Designing a minibinder against proteasome assembly chaperone 3

The target is proteasome assembly chaperone 3 from Auxenochlorella protothecoides.

Target sequence: MGDGPESFPVRSRSLKISIQSEPADVFVSRYTDRVLVVISQLASFGTVLSTQREQVLGRGSTFKVDTLLGDRANPMPELCARQLAQSAADAGCDLPLLICLGLRPSAATLAGMRELLDAVAQHNIW

Starting binder sequence: DDDERKRIKKAFKKAKKAAKKNGNEPAQRFIKILQRTFERIYGEDDDDDDYEGEFGDPDDLKKFNKILALLLLAFAEGPSFSEAEKEVEQ

Predicted starting complex, target first:
């Protein structure tokens, strides 16, 4: 899996991984001011979230996570988005993220999230 | 509203062409998911899909339209997400 040819207008990376024994499509598109991240196992487009770094006075920085579309009562998508943002920052990407997260129920768990984050780190998709 | 749907349909064609030309299979599959959702909502697809339970909040439907347009413009036009957002907000 590598970057596409110049005909696609932005740098992108795509791969297929396994989360809780189910396939997931992952692609990342880098824009000048944001990174689009899509993680999809479902026939619907799931929860849409945005992240950005924010400075908390006296405590350093953290990530603000907003759920733009989807079930706001479920804490797992927001936790996943926060961990993805931290992983991106650790890899040198400090741009805001727009995340489309369409996970099956089995993957929307701590175990599934760990598998996703491990795969993201292993492939260095940032 | 009818003008917005026409813009979205054109944006789908551009995004699908760009993803296919680029050979980006995950993007092609995601665009298909977006298109199926759009067609369920607006009755553009004659398949047996049922819209009534897709969104429980009318504000989510408006958000879906904006996010959909944003994603499709970003796929088709790049390289600035902020420029695509400005286009959508008009």
């Amino acid at each position: 899996m590598g970057d596409g040819p110049e005909s696609f207008p932005v740098r992108s990376r795509s791969l297929k991984i396994s989360i809780q024994s189910e396939p997931a499509d992952v692609f990342v598109s880098r824009y000048t001011d944001r990174v689009l991240v899509v993680i999809s196992q479902l026939a619907s487009f799931g929860t849409v979230l945005s992240t950005q770094r924010e400075q908390v006075l006296g405590r350093g920085s953290t990530f603000k996570v907003d759920t733009l579309l989807g079930d706001r009562a479920n804490p797992m998508p927001e936790l996943c988005a926060r961990q993805l943002a931290q992983s991106a920052a650790d890899a040198g990407c400090d741009l805001p993220l727009l995340i489309c997260l369409g996970l099956r129920p089995s993957a929307a768990t701590l175990a599934g999230m760990r598998e996703l984050l491990d795969a993201v780190a292993q492939h260095n998709i940032w | 509203d009818d003008d917005e749907r026409k813009r979205i349909k054109k944006a789908f064609k551009k995004a699908k062409k760009a993803a296919k030309k680029n050979g980006n299979e995950p993007a092609q599959r995601f665009i298909k998911i977006l298109q199926r959702t759009f067609e369920r909502i607006y009755g553009e697809d004659d398949d047996d899909d049922d819209y009534e339970g897709e969104f429980g909040d009318p504000d989510d439907l408006k958000k879906f339209n904006k996010i959909l347009a944003l994603l499709l413009l970003a796929f088709a036009e790049g390289p600035s997400f902020s420029e695509a957002e400005k286009e959508v907000e008009q």

All structures and binding outcomes here are computed predictions, not experimental measurements.

1. Q: Binder Phe55 rests on target Leu69, while binder Ala74 touches target Tyr31 and hydrogen-bonds to it through the backbone. If the binder carries F55Y+A74Y, does predicted binding get stronger? A: No, it is predicted to weaken greatly, and the starting design stays. The mutant cannot be placed reliably on the target. A tyrosine may be too bulky for position 74, though either swap could be responsible.

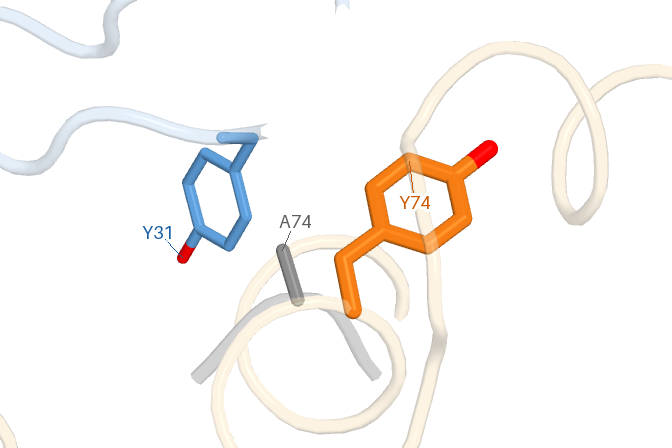
A74Y beside target Tyr31, with the old side chain in gray, the new one in orange and the target in blue. Only one of the repeated predictions is pictured each time, with dashes for its possible hydrogen bonds; only those that persist from model to model count as bonds in the text.

2. Q: In the binder's second helix, Ile33 lies against target Ala43 and Ser44, and Thr37 grazes that serine. Does the I33L+T37N mutant lose predicted affinity? A: No, it gains predicted affinity, and both swaps are carried forward. Leu33 still touches Ala43, while Asn37 contacts Ser44 and hydrogen-bonds to the Ala43 backbone. Elsewhere, binder Asn24 gains a hydrogen bond to target Ser12, and binder Arg29 loses its salt bridge to target Asp25. Asparagine's amide may reach the loop backbone more easily than threonine's hydroxyl, but neither swap is tested alone.

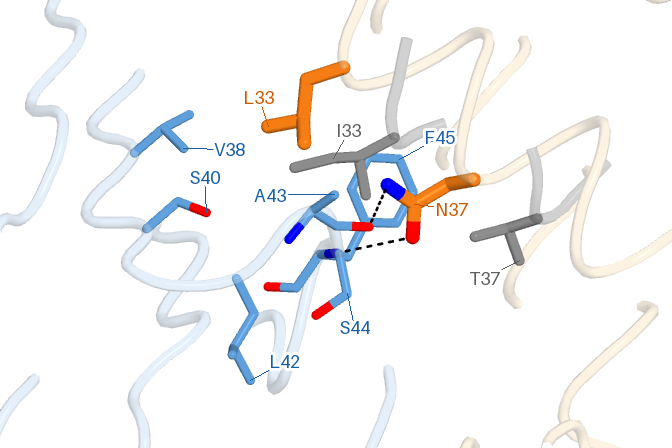
I33L+T37N with target Val38, Ser40 and Leu42 through Phe45.

3. Q: Binder Asn24 hydrogen-bonds to target Ser12, and binder Leu34 leans on target Phe45. If N24S+L34A is the only difference from the best design so far, does modelled binding remain the same? A: No, it is predicted to decrease, so neither swap stays. Ser24 makes no lasting contact, while Ala34 still meets Phe45 as neighboring contacts rearrange. The missing hydrogen bond, the smaller hydrophobic side chain, or both may be the cause.

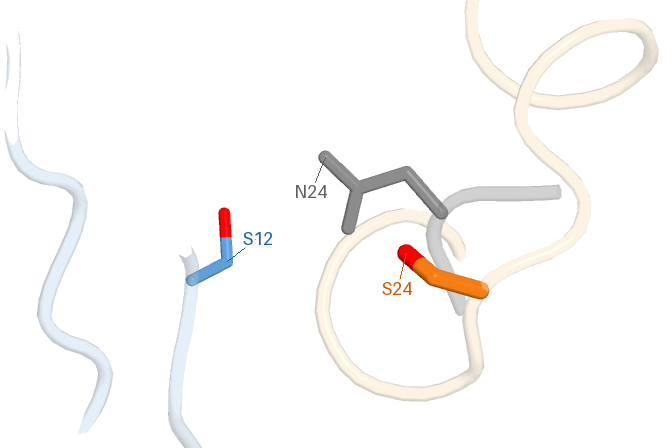
N24S beside target Ser12.

4. Q: Leu71, in the binder's third helix, contacts target Leu36. If the bar is predicted binding at least as good as the best design so far, does L71Y clear it? A: No, it falls far short in the prediction, and Leu71 stays. No dependable binding arrangement emerges. This hydrophobic patch probably lacks room for the ring or a partner for its hydroxyl.

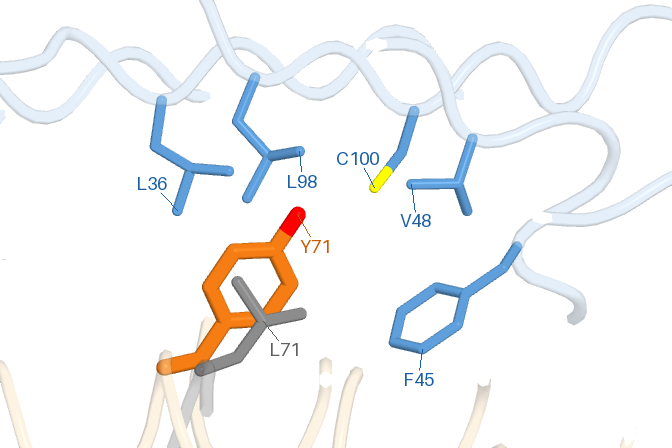
L71Y among target Leu36, Phe45, Val48, Leu98 and Cys100.

5. Q: One helical turn along, binder Phe75 sits against target Phe27, Ser29 and Leu36. Would F75R make predicted binding stronger? A: No, modelled binding becomes much weaker, and the swap is dropped. The binder's placement is now uncertain. A likely reason is that arginine brings a charge onto a largely nonpolar surface, where shedding its surrounding water is costly.

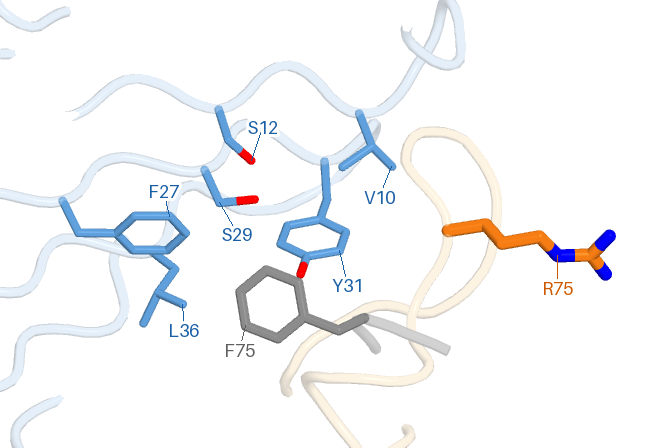
F75R overlaid on the earlier design's pose, near target Phe27, Ser29, Tyr31 and Leu36.

6. Q: Binder Gly23 has no consistent target contact, whereas binder Pro79, in another loop, touches target Pro9 and Thr32 and makes backbone hydrogen bonds to the latter. Does G23H+P79V lose predicted affinity? A: Yes, computed affinity drops, and both swaps are discarded. His23 also finds no partner. Val79 still hydrogen-bonds to Thr32 but loses the backbone-to-backbone link. Proline's ring may hold the loop in shape for that link, although an effect of His23 cannot be excluded.

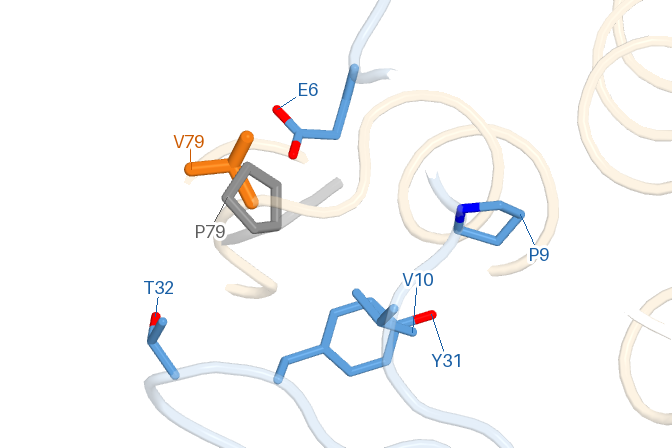
P79V near target Pro9, Val10, Tyr31 and Thr32.

7. Q: Binder Phe75 still covers target Phe27, Ser29 and Leu36. With F75V as the only difference, does predicted binding remain the same? A: No, it is predicted to increase, and F75V joins the best design so far. Val75 only brushes target Tyr31, so its own contacts do not explain the gain. However, binder Ile67 and Leu68 now reach target Phe45, and binder Arg40 hydrogen-bonds to the backbone of target Leu42. A smaller side chain that remains nonpolar may let the helices settle more snugly.

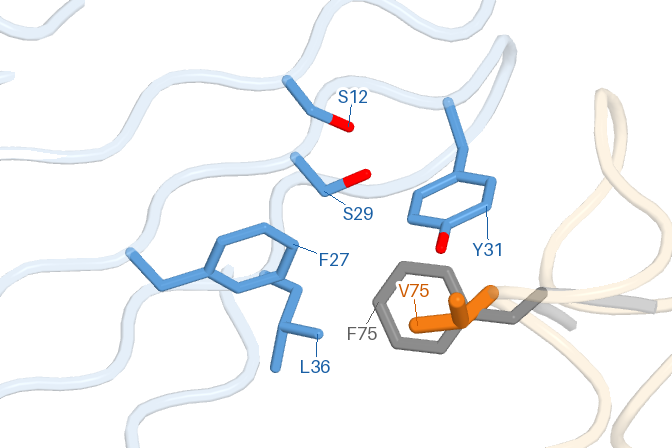
F75V with target Ser12, Phe27, Ser29, Tyr31 and Leu36.

8. Q: Ala27, in the binder's second helix, makes glancing contact with target Phe27. Is A27G expected to bind at least as well as the best design so far? A: No, its predicted binding falls short, and Ala27 stays. Gly27 still grazes Phe27, but the hydrogen bonds from binder Asn24 to target Ser12 and from binder Arg40 to target Leu42 disappear. Glycine's flexibility may loosen the helix that positions them.

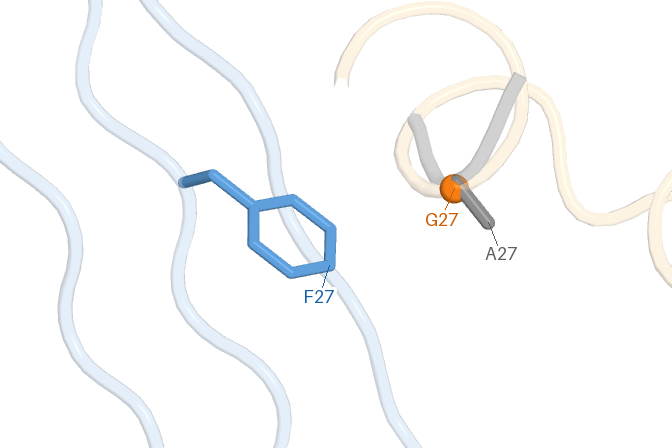
A27G beside target Phe27.

9. Q: Binder Pro79 now touches target Phe8 and Thr32, pairing its backbone with the threonine's. If the binder carries P79I, does modelled binding get stronger? A: No, it is predicted to weaken sharply, so proline stays. Ile79 merely skims target Tyr31, and the Thr32 hydrogen bonds vanish. Binder Ser80 loses its bond to target Asp33, and the more distant binder Asn24 and Arg40 lose hydrogen bonds too. This single swap suggests that proline's constrained backbone matters more here than hydrophobic bulk.

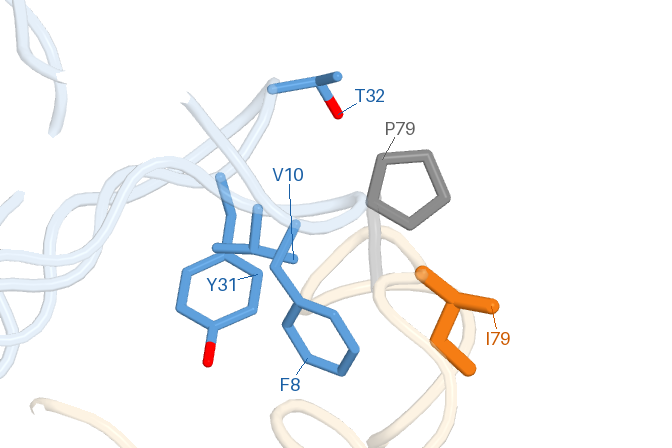
P79I near target Phe8, Val10, Tyr31 and Thr32.

10. Q: Phe81, in the binder's fourth helix, nestles against target Tyr31, Arg34 and Leu98, and its backbone hydrogen-bonds to target Asp33. Does F81H lose predicted affinity? A: Yes, the predicted loss is large, and Phe81 is retained. The mutant has no trustworthy bound position. Histidine is aromatic too, but its smaller, more polar ring probably fills this site poorly.

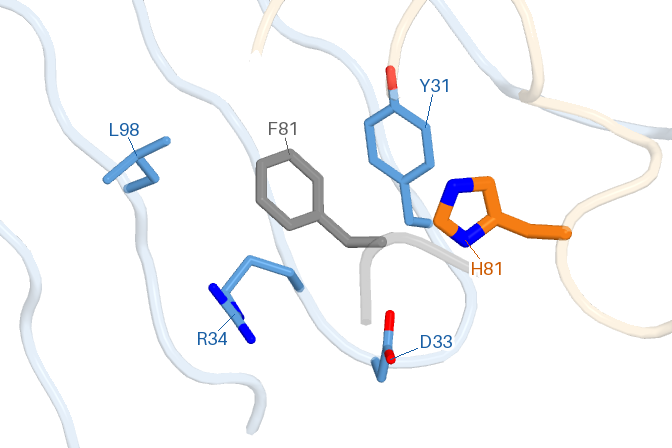
F81H overlaid on the earlier design's pose, with target Tyr31, Asp33, Arg34 and Leu98.

11. Q: Binder Lys63 lies near the similarly charged target Arg72, and binder Ile67 contacts target Phe45, Val48, Leu68 and Leu69. Does K63R+I67Y leave predicted binding the same? A: No, computed binding increases, and both swaps are kept. Arg63 remains near Arg72, so the like charges persist. Tyr67 retains the contacts with target Val48 and Leu68, and binder Leu71 gains one with target Cys100. The broad ring may seat the third helix better, but this mutant cannot separate the two swaps.

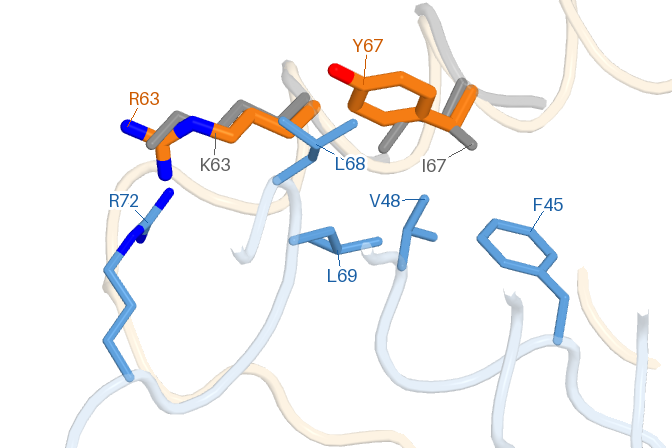
K63R+I67Y with target Phe45, Val48, Leu68, Leu69 and Arg72.

12. Q: Binder Ala74 and Pro79 touch target Tyr31 and Thr32, respectively, and hydrogen-bond to them through the backbone. With the best design so far as the bar, is A74V+P79I predicted to clear it? A: No, modelled binding falls short, and the pair is dropped. Val74 preserves alanine's contacts, but Ile79 lets go of Thr32. Binder Ser80 loses its hydrogen bond to target Asp33, and binder Glu85 its salt bridge to target Arg34. Given the result of P79I alone, losing proline is the likelier cause.

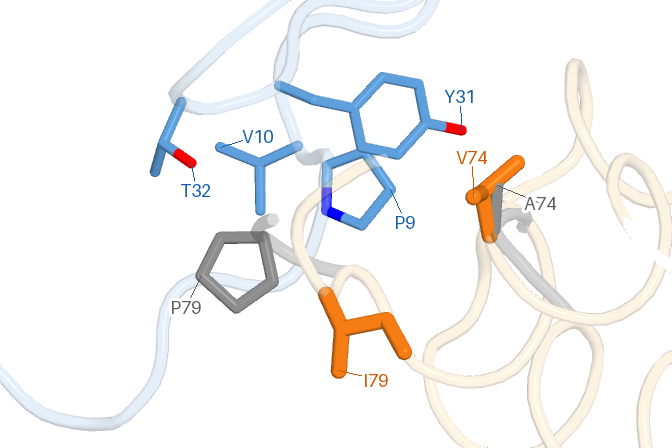
A74V+P79I near target Pro9, Val10, Tyr31 and Thr32.

13. Q: Binder Leu34 meets target Phe45, and binder Leu71 touches target Leu36, Phe45 and Cys100. Does L34Q+L71K lose modelled affinity? A: Yes, predicted affinity falls steeply, and both leucines stay. Gln34 still reaches Phe45, but Lys71 keeps only Leu36, and binder Leu33 parts from target Ala43 and Ser44. Burying an amide and a charge against hydrophobic residues is probably costly, though each swap's share is unknown.

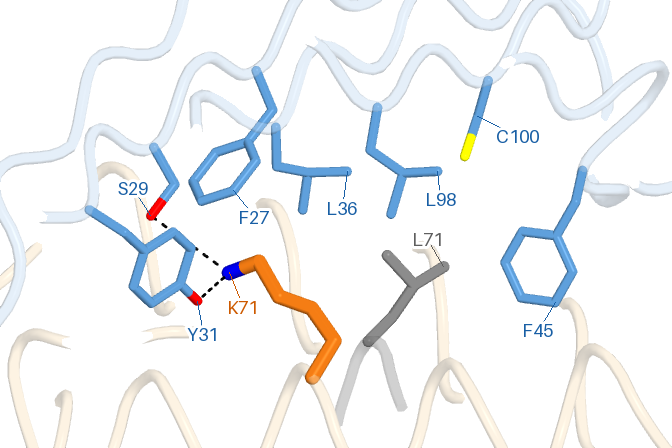
L71K among target Phe27, Tyr31, Leu36, Phe45, Leu98 and Cys100.

14. Q: Binder Ser80 and the backbone of binder Phe81 hydrogen-bond to target Asp33, while the phenyl ring lies against target Tyr31, Arg34 and Leu98. Would S80N+F81E strengthen predicted binding? A: No, it is expected to weaken greatly, and neither swap is kept. No convincing complex emerges. Glutamate could in principle pair with Arg34, but it removes the ring and puts a negative charge near Asp33. That reading fits F81H, though Asn80 may contribute.

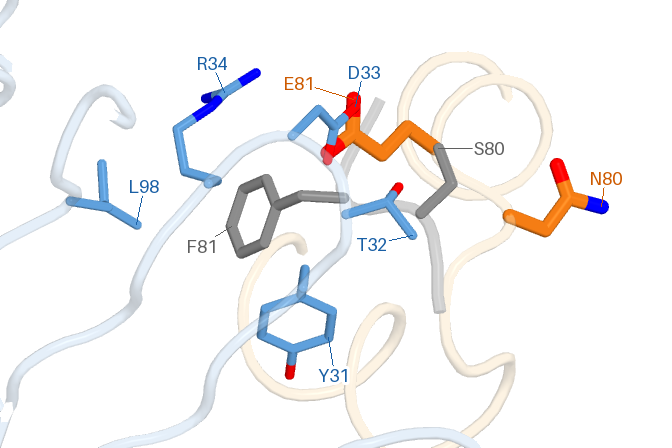
S80N+F81E overlaid on the earlier design's pose, with target Tyr31 through Arg34 and Leu98.

15. Q: Binder Leu34 rests on target Phe45, and binder Tyr67 on target Val48 and Leu68. If L34A+Y67I is the only difference, does computed binding remain the same? A: No, it is predicted to decrease, and the best design so far stands. Both new residues keep those partners, and Ile67 adds target Leu69, but binder Leu71 loses target Cys100 and binder Asn37 loses side-chain packing against Phe45. The Cys100 contact comes with Tyr67 in mutant 11 and leaves with it here, suggesting a role for the ring. However, L34A also appears in mutant 3 and could explain the decline.

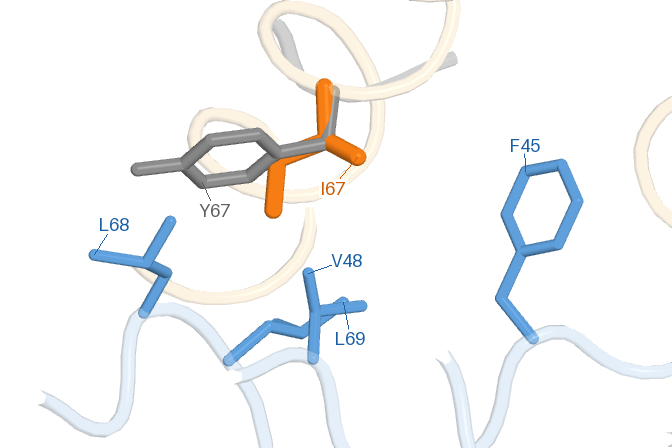
Y67I with target Phe45, Val48, Leu68 and Leu69.

16. Q: Binder Arg63 sits close to target Arg72, and binder Pro79 holds target Thr32 through packing and backbone hydrogen bonds. Does R63M+P79Q at least match the best design so far in predicted binding? A: No, the prediction puts it far below, and both swaps are discarded. Its position on the target is unresolved. Any relief from removing a like charge seems outweighed, probably by the loss of proline, although methionine is not tested alone.

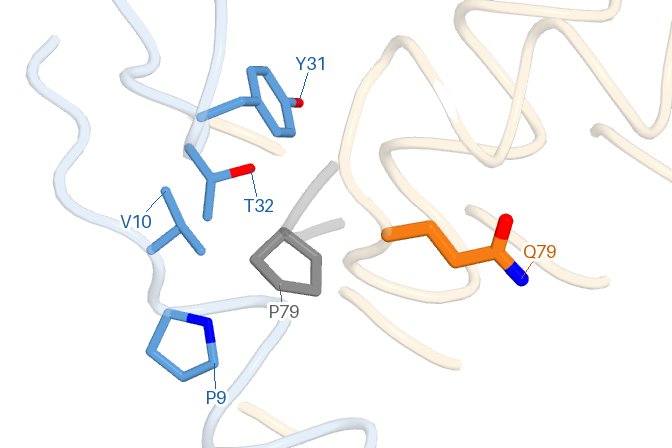
P79Q near target Pro9, Val10, Tyr31 and Thr32.

17. Q: Binder Asn24 hydrogen-bonds to target Ser12, and binder Phe64 presses against target Phe45. Does N24D+F64L lose predicted affinity? A: Yes, modelled affinity drops heavily, and neither swap stays. The complex is too uncertain for its contacts to offer an explanation. Aspartate lacks asparagine's side-chain hydrogen-bond donor and adds a charge, while leucine gives up contact between aromatic rings, so either could matter.

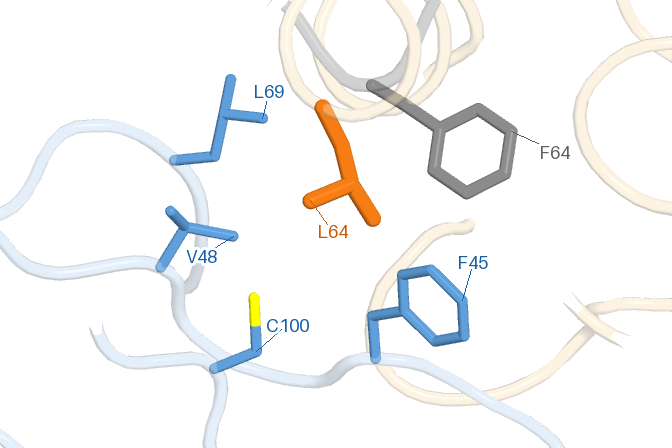
F64L with target Phe45, Val48, Leu69 and Cys100.

18. Q: Binder Asn37 now touches target Ser44 and Phe45 and hydrogen-bonds to the Phe45 backbone, while binder Leu68 also contacts Phe45. Does N37T+L68I clear the bar of predicted binding set by the best design so far? A: No, it is predicted to fall far short and is dropped. Thr37 touches Phe45 without the hydrogen bond, Ile68 has no stable target contact, and binder Tyr67 loses target Val48. Both new side chains branch close to the backbone, which may limit their reach, but their effects cannot be separated.

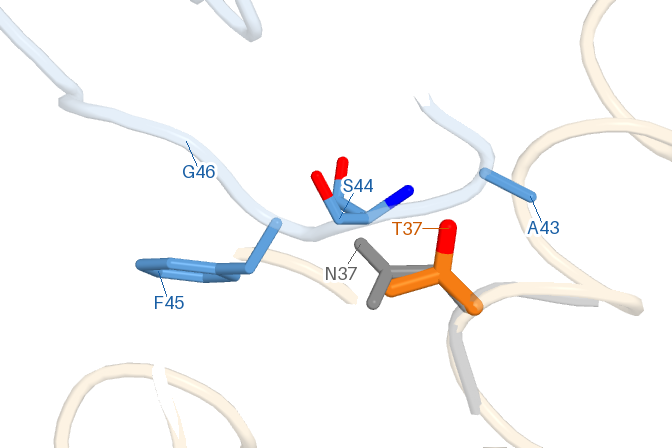
N37T beside target Ala43, Ser44, Phe45 and Gly46.

The best design overall is mutant 11, which carries I33L+T37N+K63R+I67Y+F75V and is predicted to bind far better than the start, in a confidently modelled complex.

Final binder sequence: DDDERKRIKKAFKKAKKAAKKNGNEPAQRFIKLLQRNFERIYGEDDDDDDYEGEFGDPDDLKRFNKYLALLLLAVAEGPSFSEAEKEVEQ

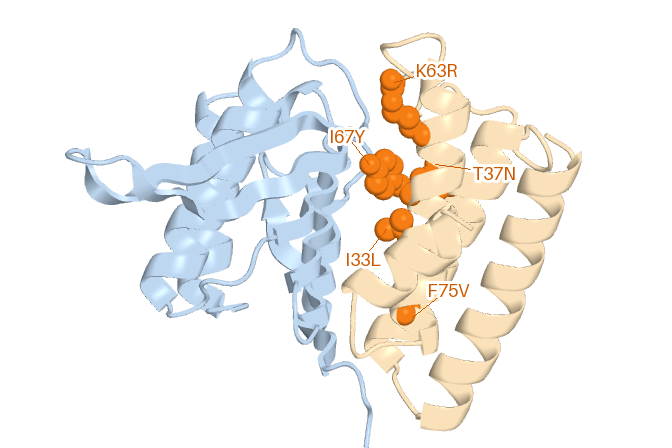
The whole final complex, with the target in pale blue, the binder in pale orange and side chains that differ from the start as orange spheres.

For this target, the predictions favor a hydrophobic center. Binder Leu34, Phe64, Leu68 and Leu71 gather around target Phe45, with Leu71 also reaching target Leu36 and Cys100. Beside them, binder Phe30 covers target Phe27 and Val38, and binder Tyr67 meets target Val48 and Leu68. Single swaps in the binder support leucine over tyrosine at 71, a small nonpolar valine at 75, and alanine over glycine at 27.

Around that center, the predictions favor binder Pro79 for backbone pairing with target Thr32, and binder Phe81 for a nonpolar ring against target Tyr31, Arg34 and Leu98. Binder Ser80 and Ser82 hydrogen-bond to target Asp33, and binder Glu85 pairs with target Arg34. Amides at binder positions 24 and 37 appear to suit target Ser12 and the backbone around target Phe45, though that evidence comes only from paired swaps, as it does for Tyr67.

The changes to avoid in the binder, according to these predictions, are positive charge at 71 or 75, a smaller or more polar residue at 34 or 81, replacement of Pro79, and possibly a bulky ring at 74.